Side-chain preferences of a minibinder against a Yersiniaceae 4Fe-4S dicluster protein

An arginine at the start of a helix marks this site on the target, a 4Fe-4S dicluster domain-containing protein from Yersiniaceae. It offers a charged tip and a long aliphatic stem to the binder, an 84-residue helical miniprotein. All structures and binding effects described here are computed, and none has been measured.

Target sequence: MRILPFTSPLMPPGISGHCIRTKTQHGGCSACATICPTGAVSLKARQPVLEAGKCLSCGDCLFVCPTEAIDSLSPIERNYHGNTLSGKGNRFVPSVNELLLWHALRGIRQVSIDPGNRAWQAAVVALNCVLTRINEPIWQILYPDGEPIDHARRRWLSRPFIPSHAADRMPAGQRAVRAAFPAISWFQVSIDTAACSLCGACSRLCPEQAITLTGTDLQIDPARCTGCLACEGVCFPQAIHVKPWAAPAHPRTLPVTACRCRNCRTAFVSFSADDTLCPLCRRHTHGMRTLT

Starting binder: DEEARREVEDFKLEFRQMMSKLIRLAELAFGADPERRRELAELFEELEREHRRYVERAGESAETRRRLSRFLDDVWRRIRRALQ

Computed backbone of the complex, before any changes:
């Protein structure tokens, strides 16, 4: 259980120092700004800014943040009954990430909404695309109007004790989604081995340890990635790329070999045992033609 | 007068939420072929034009709302077809 800090209710929502763009100059994340329906979250001078006067308190940004950096907002409490989430009585339609948590943590498989709620329809279609890709059962939409006589309600009233609706709040964050689906990767992490210099900066910077460089291999575990994009920002040769992609997780191990530069004698690692120059010396050789 | 402004703001919210989900759907369909992505982009442009038209008409009428509803139903049919 995550306990919110005892901040005053007068504190406006904001972005904390947990934001990857605050922790490192190499942060490339824009997830909160992209999902915000009003533009209350935007990027100014490479930093996210949340304008409280434009904020609807919908909580969508909470569920996509890779480092849980949104303060003074909470997930919306929602009602459910059995495997049915109630889409009525709340003006805010959940993000796909929130719906994935309802799916995994409460066993929700359908939603009851008012007919013609197109934002809910869009959310369920997007969710079902993800669920299909990860081999999970899809959700159904229930429309209560025009239904047959409520025989279940009549039977319920004749019983001594029938459970009523339950209520819950989903845990927020991309880390919560990762934890709920441990065999799934939510981001594809790819490395161009021809461009990569094996400098190790992405490995040292990754807050989730999704990339690990050792003396014998480069390990990529995309199931750990939360999509913060810090690795793309630090990668000078632009060899690493991260994109949203829901799939069964497939960790990779790429062998590397310890080498010593013939020119500067610096120890380095390479994807090829035949390399004789470190990346720095190779750049000097490539950038200057040899006249002799 | 204030009731009309509140109705316009309520419709803006509903539309913004739908657009946010449709943008997310487009992101998740990265594996869709390029023609499907182009079709989705065209649908998003149409939706933005209808939103702009709605905002420009203060005191939105029931007929304009019905036209937007029919338009949105058509958009959803085209999206569902593109994803099959």
């Amino acid at each position: 259980m995550r306990i919110l800090p005892f901040t005053s209710p007068l504190m406006p929502p904001g972005i904390s120092g947990h934001c990857i763009r605050t922790k490192t100059q190499h942060g490339g994340c824009s997830a909160c700004a992209t999902i915000c329906p009003t533009g209350a979250v935007s990027l100014k001078a490479r930093q996210p800014v949340l304008e409280a006067g434009k904020c609807l308190s919908c909580g969508d940004c909470l569920f996509v943040c890779p480092t849980e950096a949104i303060d003074s907002l909470s997930p919306i409490e929602r009602n459910y009954h059995g495997n049915t989430l109630s889409g009525k009585g709340n003006r805010f339609v959940p993000s796909v990430n929130e719906l994935l948590l309802w799916h995994a943590l409460r066993g929700i498989r359908q939603v009851s909404i008012d007919p013609g709620n197109r934002a809910w329809q869009a959310a369920v279609v997007a969710l079902n695309c993800v669920l299909t890709r990860i081999n999970e059962p899809i959700w159904q939409i229930l429309y209560p109007d025009g239904e047959p006589i409520d025989h279940a309600r009549r039977r319920w009233l004749s019983r001594p004790f029938i459970p009523s609706h339950a209520a819950d709040r989903m845990p927020a964050g991309q880390r919560a989604v990762r934890a709920a689906f441990p065999a799934i990767s939510w981001f594809q992490v790819s490395i161009d081995t021809a461009a990569c210099s094996l400098c190790g900066a992405c490995s040292r910077l990754c807050p989730e340890q999704a990339i690990t460089l050792t003396g014998t291999d480069l390990q990529i575990d995309p199931a750990r990635c939360t999509g913060c994009l810090a690795c793309e920002g630090v990668c000078f040769p632009q060899a690493i790329h991260v994109k949203p992609w829901a799939a069964p997780a497939h960790p990779r191990t790429l062998p590397v070999t310890a080498c010593r530069c013939r020119n500067c004698r610096t120890a380095f690692v390479s994807f090829s045992a035949d390399d004789t120059l470190c990346p720095l010396c190779r750049r000097h050789t490539h950038g200057m033609r040899t006249l002799t | 007068d204030e009731e009309a402004r509140r109705e316009v703001e309520d419709f803006k919210l509903e539309f913004r939420q739908m657009m946010s989900k449709l943008i997310r759907l487009a992101e998740l369909a990265f594996g869709a072929d390029p023609e499907r992505r182009r079709e989705l982009a065209e649908l998003f442009e149409e939706l933005e034009r209808e939103h702009r038209r709605y905002v420009e008409r203060a005191g939105e009428s029931a007929e304009t709302r019905r036209r937007l509803s029919r338009f949105l139903d058509d958009v959803w049919r085209r999206i569902r077809r593109a994803l099959q």

The arginine is target Arg118, and its helix continues through Ala122, Ala126 and Cys129. Binder helices 1 and 3 lie against it, with helix 1 also reaching the target loop from Arg91 to Val93. Each mutant is made from, and compared with, the best design so far, called the parent.

L13H/R24F is predicted to be unfavorable for binding. In the parent, binder Leu13 sits among target Leu56, Arg91 and Phe92, while binder Arg24 rests on target Val96. The mutant has no reliable pose, so its contacts cannot be read. Histidine may be too polar for that largely greasy patch, but either substitution could be responsible, and neither is kept.

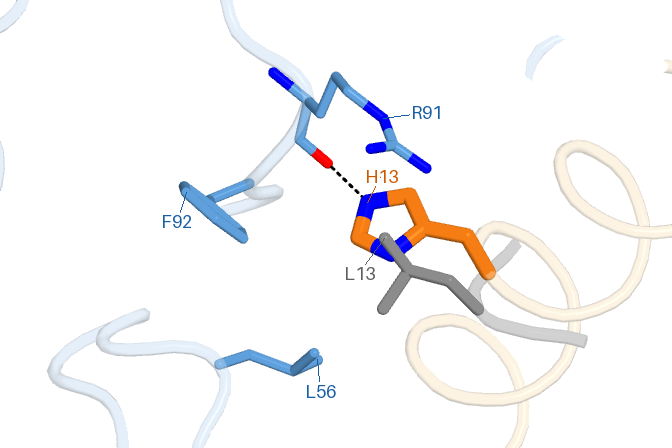
L13H beside target Leu56, Arg91 and Phe92, with the old side chain gray, the new one orange and target residues blue. Here and below, any dashes link polar atoms that lie close in one sampled model; the text follows the consensus of the predictions, so the two can differ.

For Q17E/D73E, we'd expect much weaker binding than the parent's. Binder Gln17 hydrogen-bonds to the backbone of target Arg91 and Val93, and Asp73, on binder helix 3, forms a salt bridge with target Arg118. The mutant cannot be placed with confidence. Both substitutions look conservative, yet glutamate lacks glutamine's hydrogen-bond donor and reaches farther than aspartate, so either could spoil a polar contact. The parent stays.

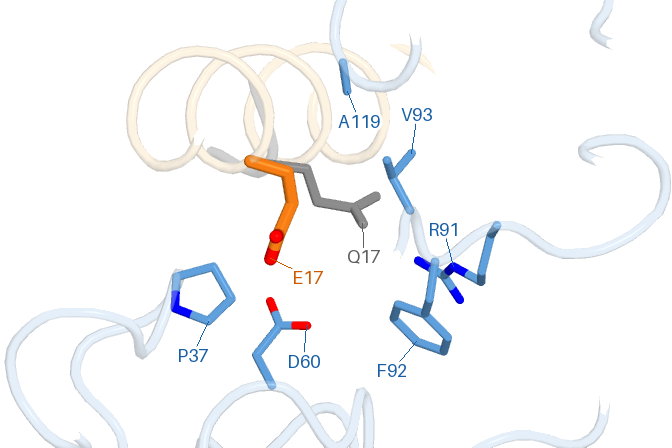
Q17E laid onto the parent's pose, near target Arg91, Phe92 and Val93.

The S69E mutant is predicted to associate with the target less readily than the parent. Ser69, on binder helix 3, hydrogen-bonds to target Arg118. Glutamate might seem a natural partner for arginine, but no dependable pose emerges. Perhaps it is too long for the space, or adds too much negative charge a turn from binder Asp73. Serine is retained.

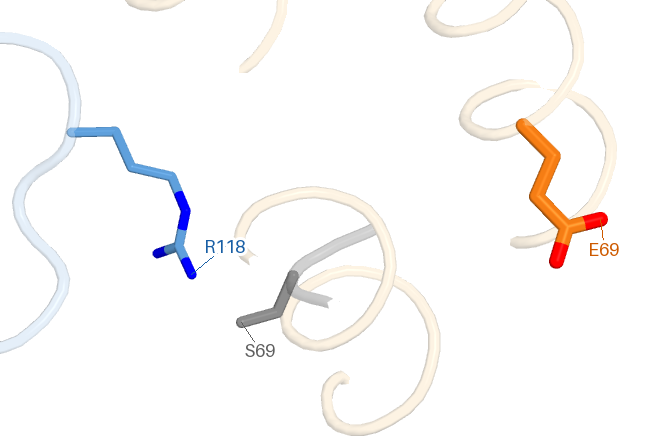
S69E laid onto the parent's pose, with target Arg118.

If the binder undergoes L22A/W76L, its complex is predicted to form far more readily. On helix 1, Leu22 touches target Ala122, whereas Ala22 makes no lasting contact. On helix 3, Trp76 covers target Gln121, Ala122 and Val125, and Leu76 trades the Val125 contact for one with Arg118. Elsewhere, binder Glu14 gains a salt bridge to target Arg118 and binder Ala32 reaches target Trp245, though binder Leu13 leaves target Phe92 and binder Arg24 leaves target Val96. Less bulk may let both helices settle around the target helix, but the credit cannot be divided. This mutant becomes the parent.

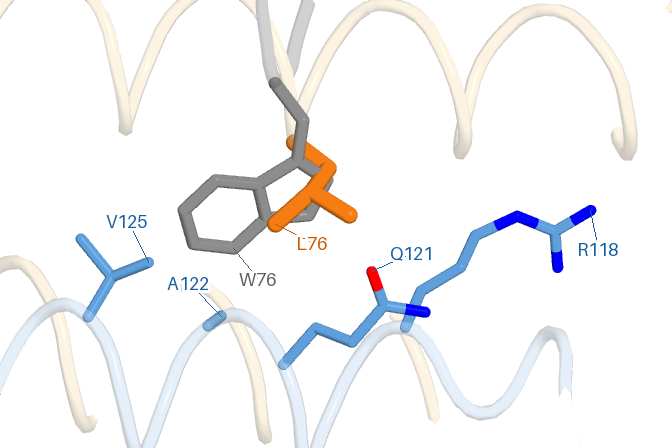
W76L with target Arg118, Gln121, Ala122 and Val125.

With K21I/G31W in place, the binder is expected to bind far worse. Lys21, on binder helix 1, forms a salt bridge with target Asp60, hydrogen-bonds to the backbone of target Val93 and leans on target Ala123. Isoleucine cannot make those polar contacts, and in a different pose it lies against target Arg118 and Ala119. Gly31, in a binder loop, only grazes target Lys243 through Trp245, while Trp31 meets target Trp186. Either the branched side chain or the large ring could displace the binder, and both are dropped.

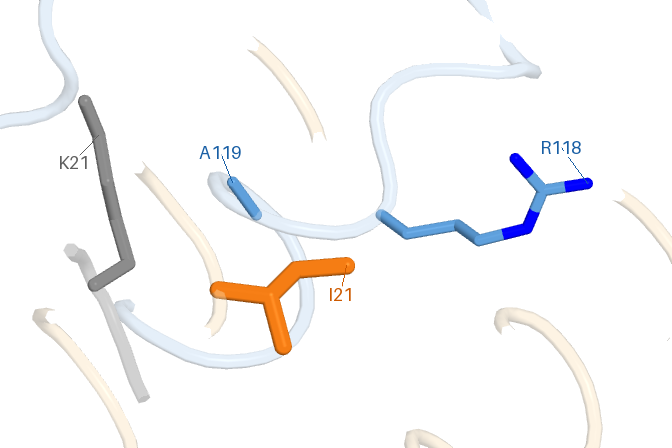
K21I with target Arg118 and Ala119, the old binder laid onto the new pose.

R16F/Q17Y is computed to be strongly unfavorable for binding. On binder helix 1, Arg16 lies against target Pro37 and Gln17 bonds to the backbone of target Arg91 and Val93. Neither aromatic replacement finds a stable contact. The pose shifts, and binder Met18 comes off target Ala122. The rings probably fit poorly against these target loops, and the parent is unchanged.

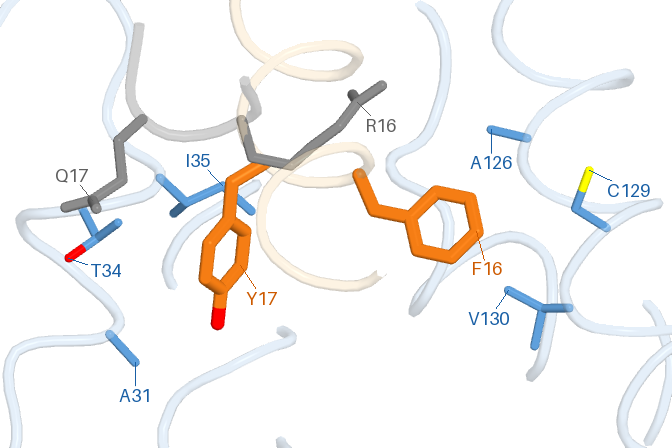
R16F/Q17Y with target Ile35, Ala126, Cys129 and Val130, the old binder laid onto the new pose.

For K21Q/G31Y, we'd expect binding to be far weaker than the parent's. Binder Gln21 gives up lysine's salt bridge to target Asp60 and bonds to the target backbone at Pro94 instead of Val93. Binder Tyr31 lies along target Lys243, Pro244 and Trp245, which glycine only brushes. Meanwhile, binder Glu14 loses its packing and backbone hydrogen bond with target Arg118, and binder Gln17 loses its bond to target Val93. These central losses may outweigh the gains at the edge, and the mutant is set aside.

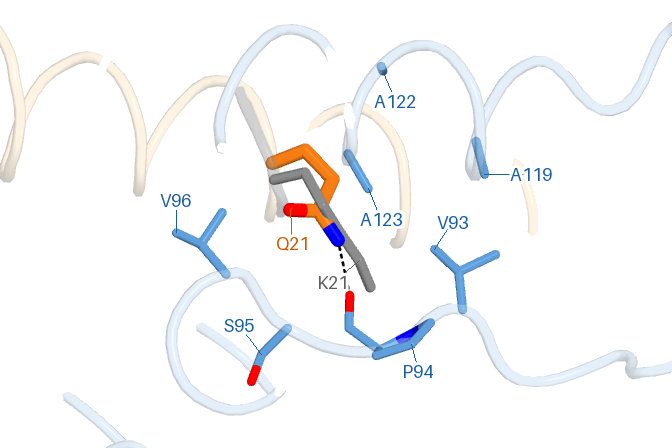
K21Q with target Val93, Pro94, Ala122 and Ala123.

The E14R/E27Q mutant is modelled as associating much less readily than the parent. On binder helix 1, Glu14 engages both the side chain and the backbone of target Arg118, while Glu27 rests on target Pro244. The mutant yields no trustworthy pose. Repulsion between the new arginine and target Arg118 is the likely cause, although E27Q may contribute. Both glutamates stay.

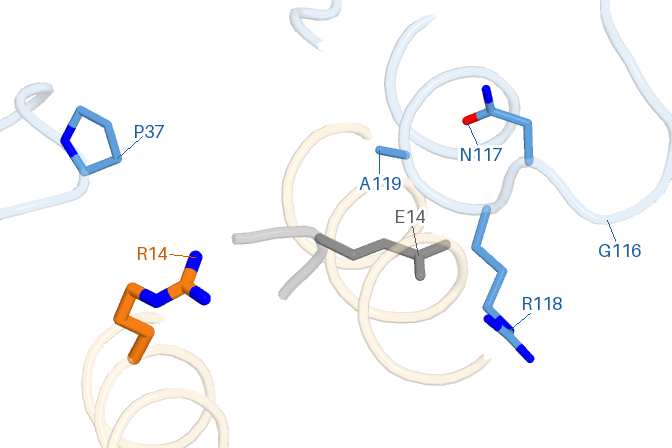
E14R laid onto the parent's pose, near target Asn117, Arg118 and Ala119.

If the binder undergoes K21A, the complex is predicted to form far less readily. Alanine cannot reproduce lysine's salt bridge to target Asp60 or its hydrogen bond to target Val93, and the mutant's placement is uncertain. This parent appears to depend on those contacts, which also fits the isoleucine and glutamine mutants. The substitution is not adopted.

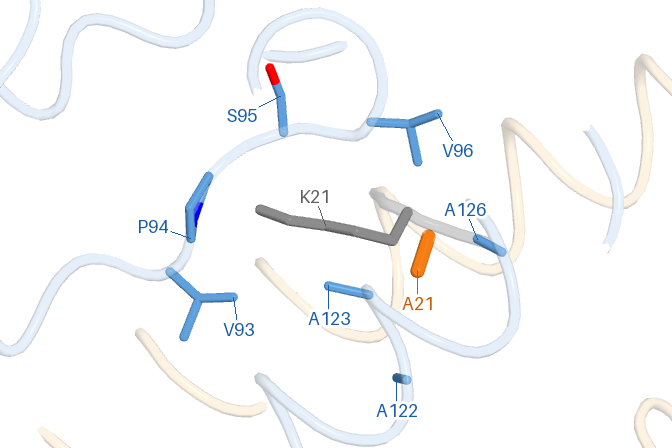
K21A with target Val93 through Val96, Ala122, Ala123 and Ala126.

With F11L in place, the binder is predicted to bind better. Phe11, on binder helix 1, has no persistent target contact, and Leu11 only brushes target Arg118. Binder Arg24 returns to target Val96 and binder Leu28 reaches target Ala246, while binder Asp73 loses its packing against target Arg118. These small changes do not clearly explain the gain. F11L is carried forward.

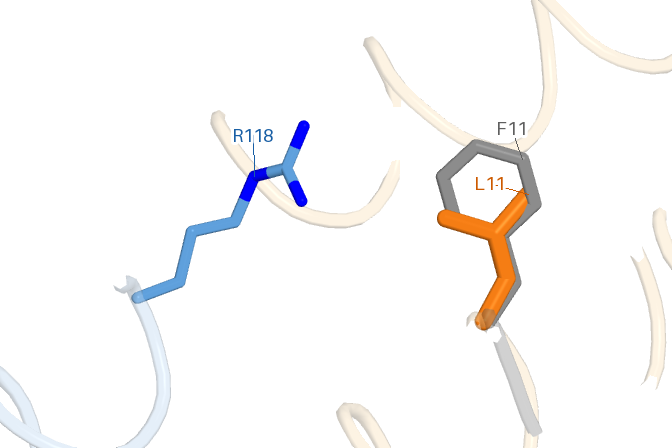
F11L with target Arg118.

K21A/L25G is predicted to be favorable for binding. In this parent, binder Lys21 contacts target Val93 and Ala123 but shows no salt bridge to target Asp60, and Ala21 keeps only the Ala123 contact. A turn along helix 1, Leu25 presses on target Ala126 and Cys129, which Gly25 merely skims. Binder Gln17, Leu28 and Ala29 gain contacts with target Ala119, Trp186 and Cys129 respectively, though Gln17 loses its bond to target Arg91. Trimming both side chains may let helix 1 sit closer to the alanine-rich target helix. K21A alone fares badly in the earlier parent, so its effect seems to depend on Gly25, Leu11 or both. This mutant is the new parent.

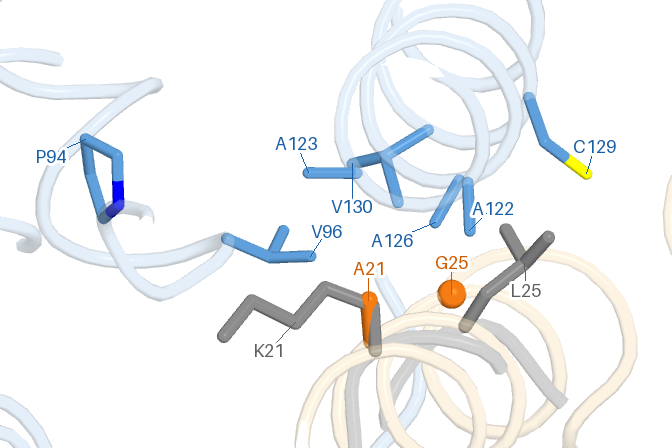
K21A/L25G with target Ala122, Ala123, Ala126, Cys129 and Val130.

For G25F/L28W, we'd expect much weaker binding than the parent's. Binder Leu28 nestles among target Val130, Trp186, Pro244 and Trp245, with its backbone bonded to that of target Ala246. In the mutant's shifted pose, Trp28 lies on target Cys129 and Thr132 instead, and binder Phe25 hardly reaches Cys129 despite its size. Binder Glu14 also loses contacts with target Arg118. The added bulk probably pushes helix 1 out of place, and neither substitution is kept.

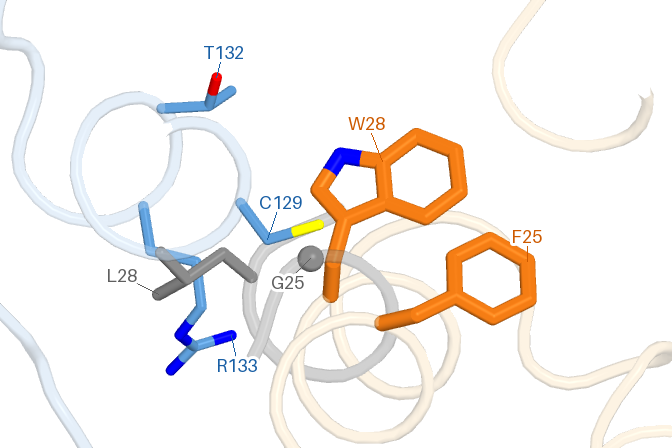
G25F/L28W with target Cys129, Thr132 and Arg133, the old binder laid onto the new pose.

The A21G/R37Y mutant is predicted to associate about as readily as the parent. Binder Gly21 exchanges alanine's contact with target Ala123 for glancing ones with target Val96 and Ala126. On binder helix 2, Tyr37 removes a positive charge near target Lys243 but finds no steady partner. The effects may both be small or may cancel, and the parent stands.

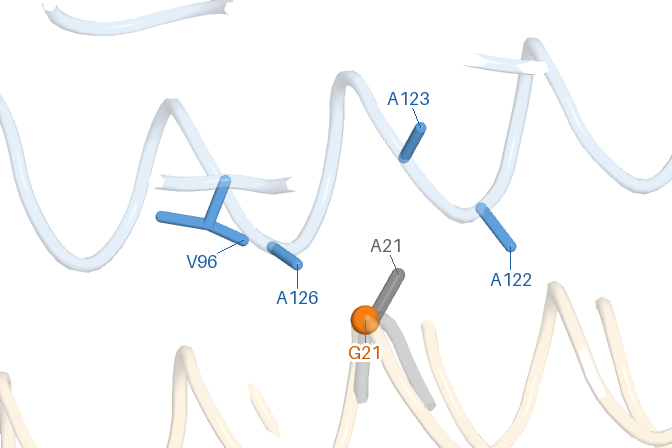
A21G with target Val96, Ala122, Ala123 and Ala126.

If the binder undergoes I23Q, the complex is expected to form about as readily. Neither side chain at this helix 1 position holds a target contact, which probably explains the tolerance. Binder Gln17 loses its contacts with target Val93 at no evident cost. Isoleucine is retained.

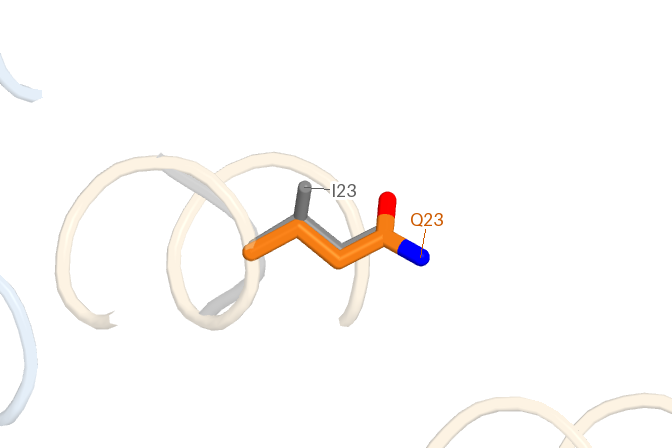
I23Q, with no target residue close enough to be drawn.

The best design overall is F11L/K21A/L22A/L25G/W76L, which has a confidently modelled interface and is predicted to bind far better than the start.

Final binder: DEEARREVEDLKLEFRQMMSAAIRGAELAFGADPERRRELAELFEELEREHRRYVERAGESAETRRRLSRFLDDVLRRIRRALQ

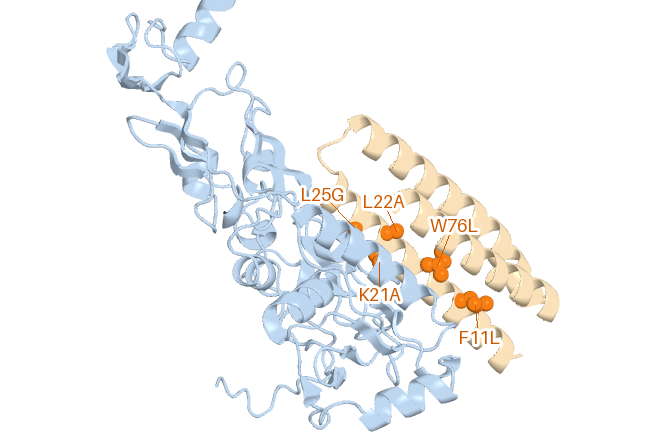
The whole final complex, with the target pale blue, the binder pale orange and side chains that differ from the start as orange spheres.

The predictions favor a binder that surrounds target Arg118, with acidic Glu14 and Asp73 for salt bridges, a short hydrogen-bonding Ser69, and nonpolar Met18, Leu72 and Leu76 for packing. Toward the target loops, they favor keeping binder Leu13 against target Leu56 and Phe92, and an amide at binder position 17 beside the backbone of target Val93. At the other end of helix 1, binder Leu28 suits the pocket formed by target Val130, Trp186, Pro244 and Trp245.

Facing the target helix from Ala122 to Cys129, the predictions favor small side chains in combination: alanine or glycine at binder position 21, alanine at 22 and glycine at 25, with leucine rather than tryptophan at 76. They disfavor glutamate at 69, and replacing Lys21 while Phe11 and Leu25 remain. On the evidence of paired substitutions only, they also argue against positive charge at 14, glutamate at 17, and aromatic rings at 13, 16, 17, 24, 25, 28 and 31.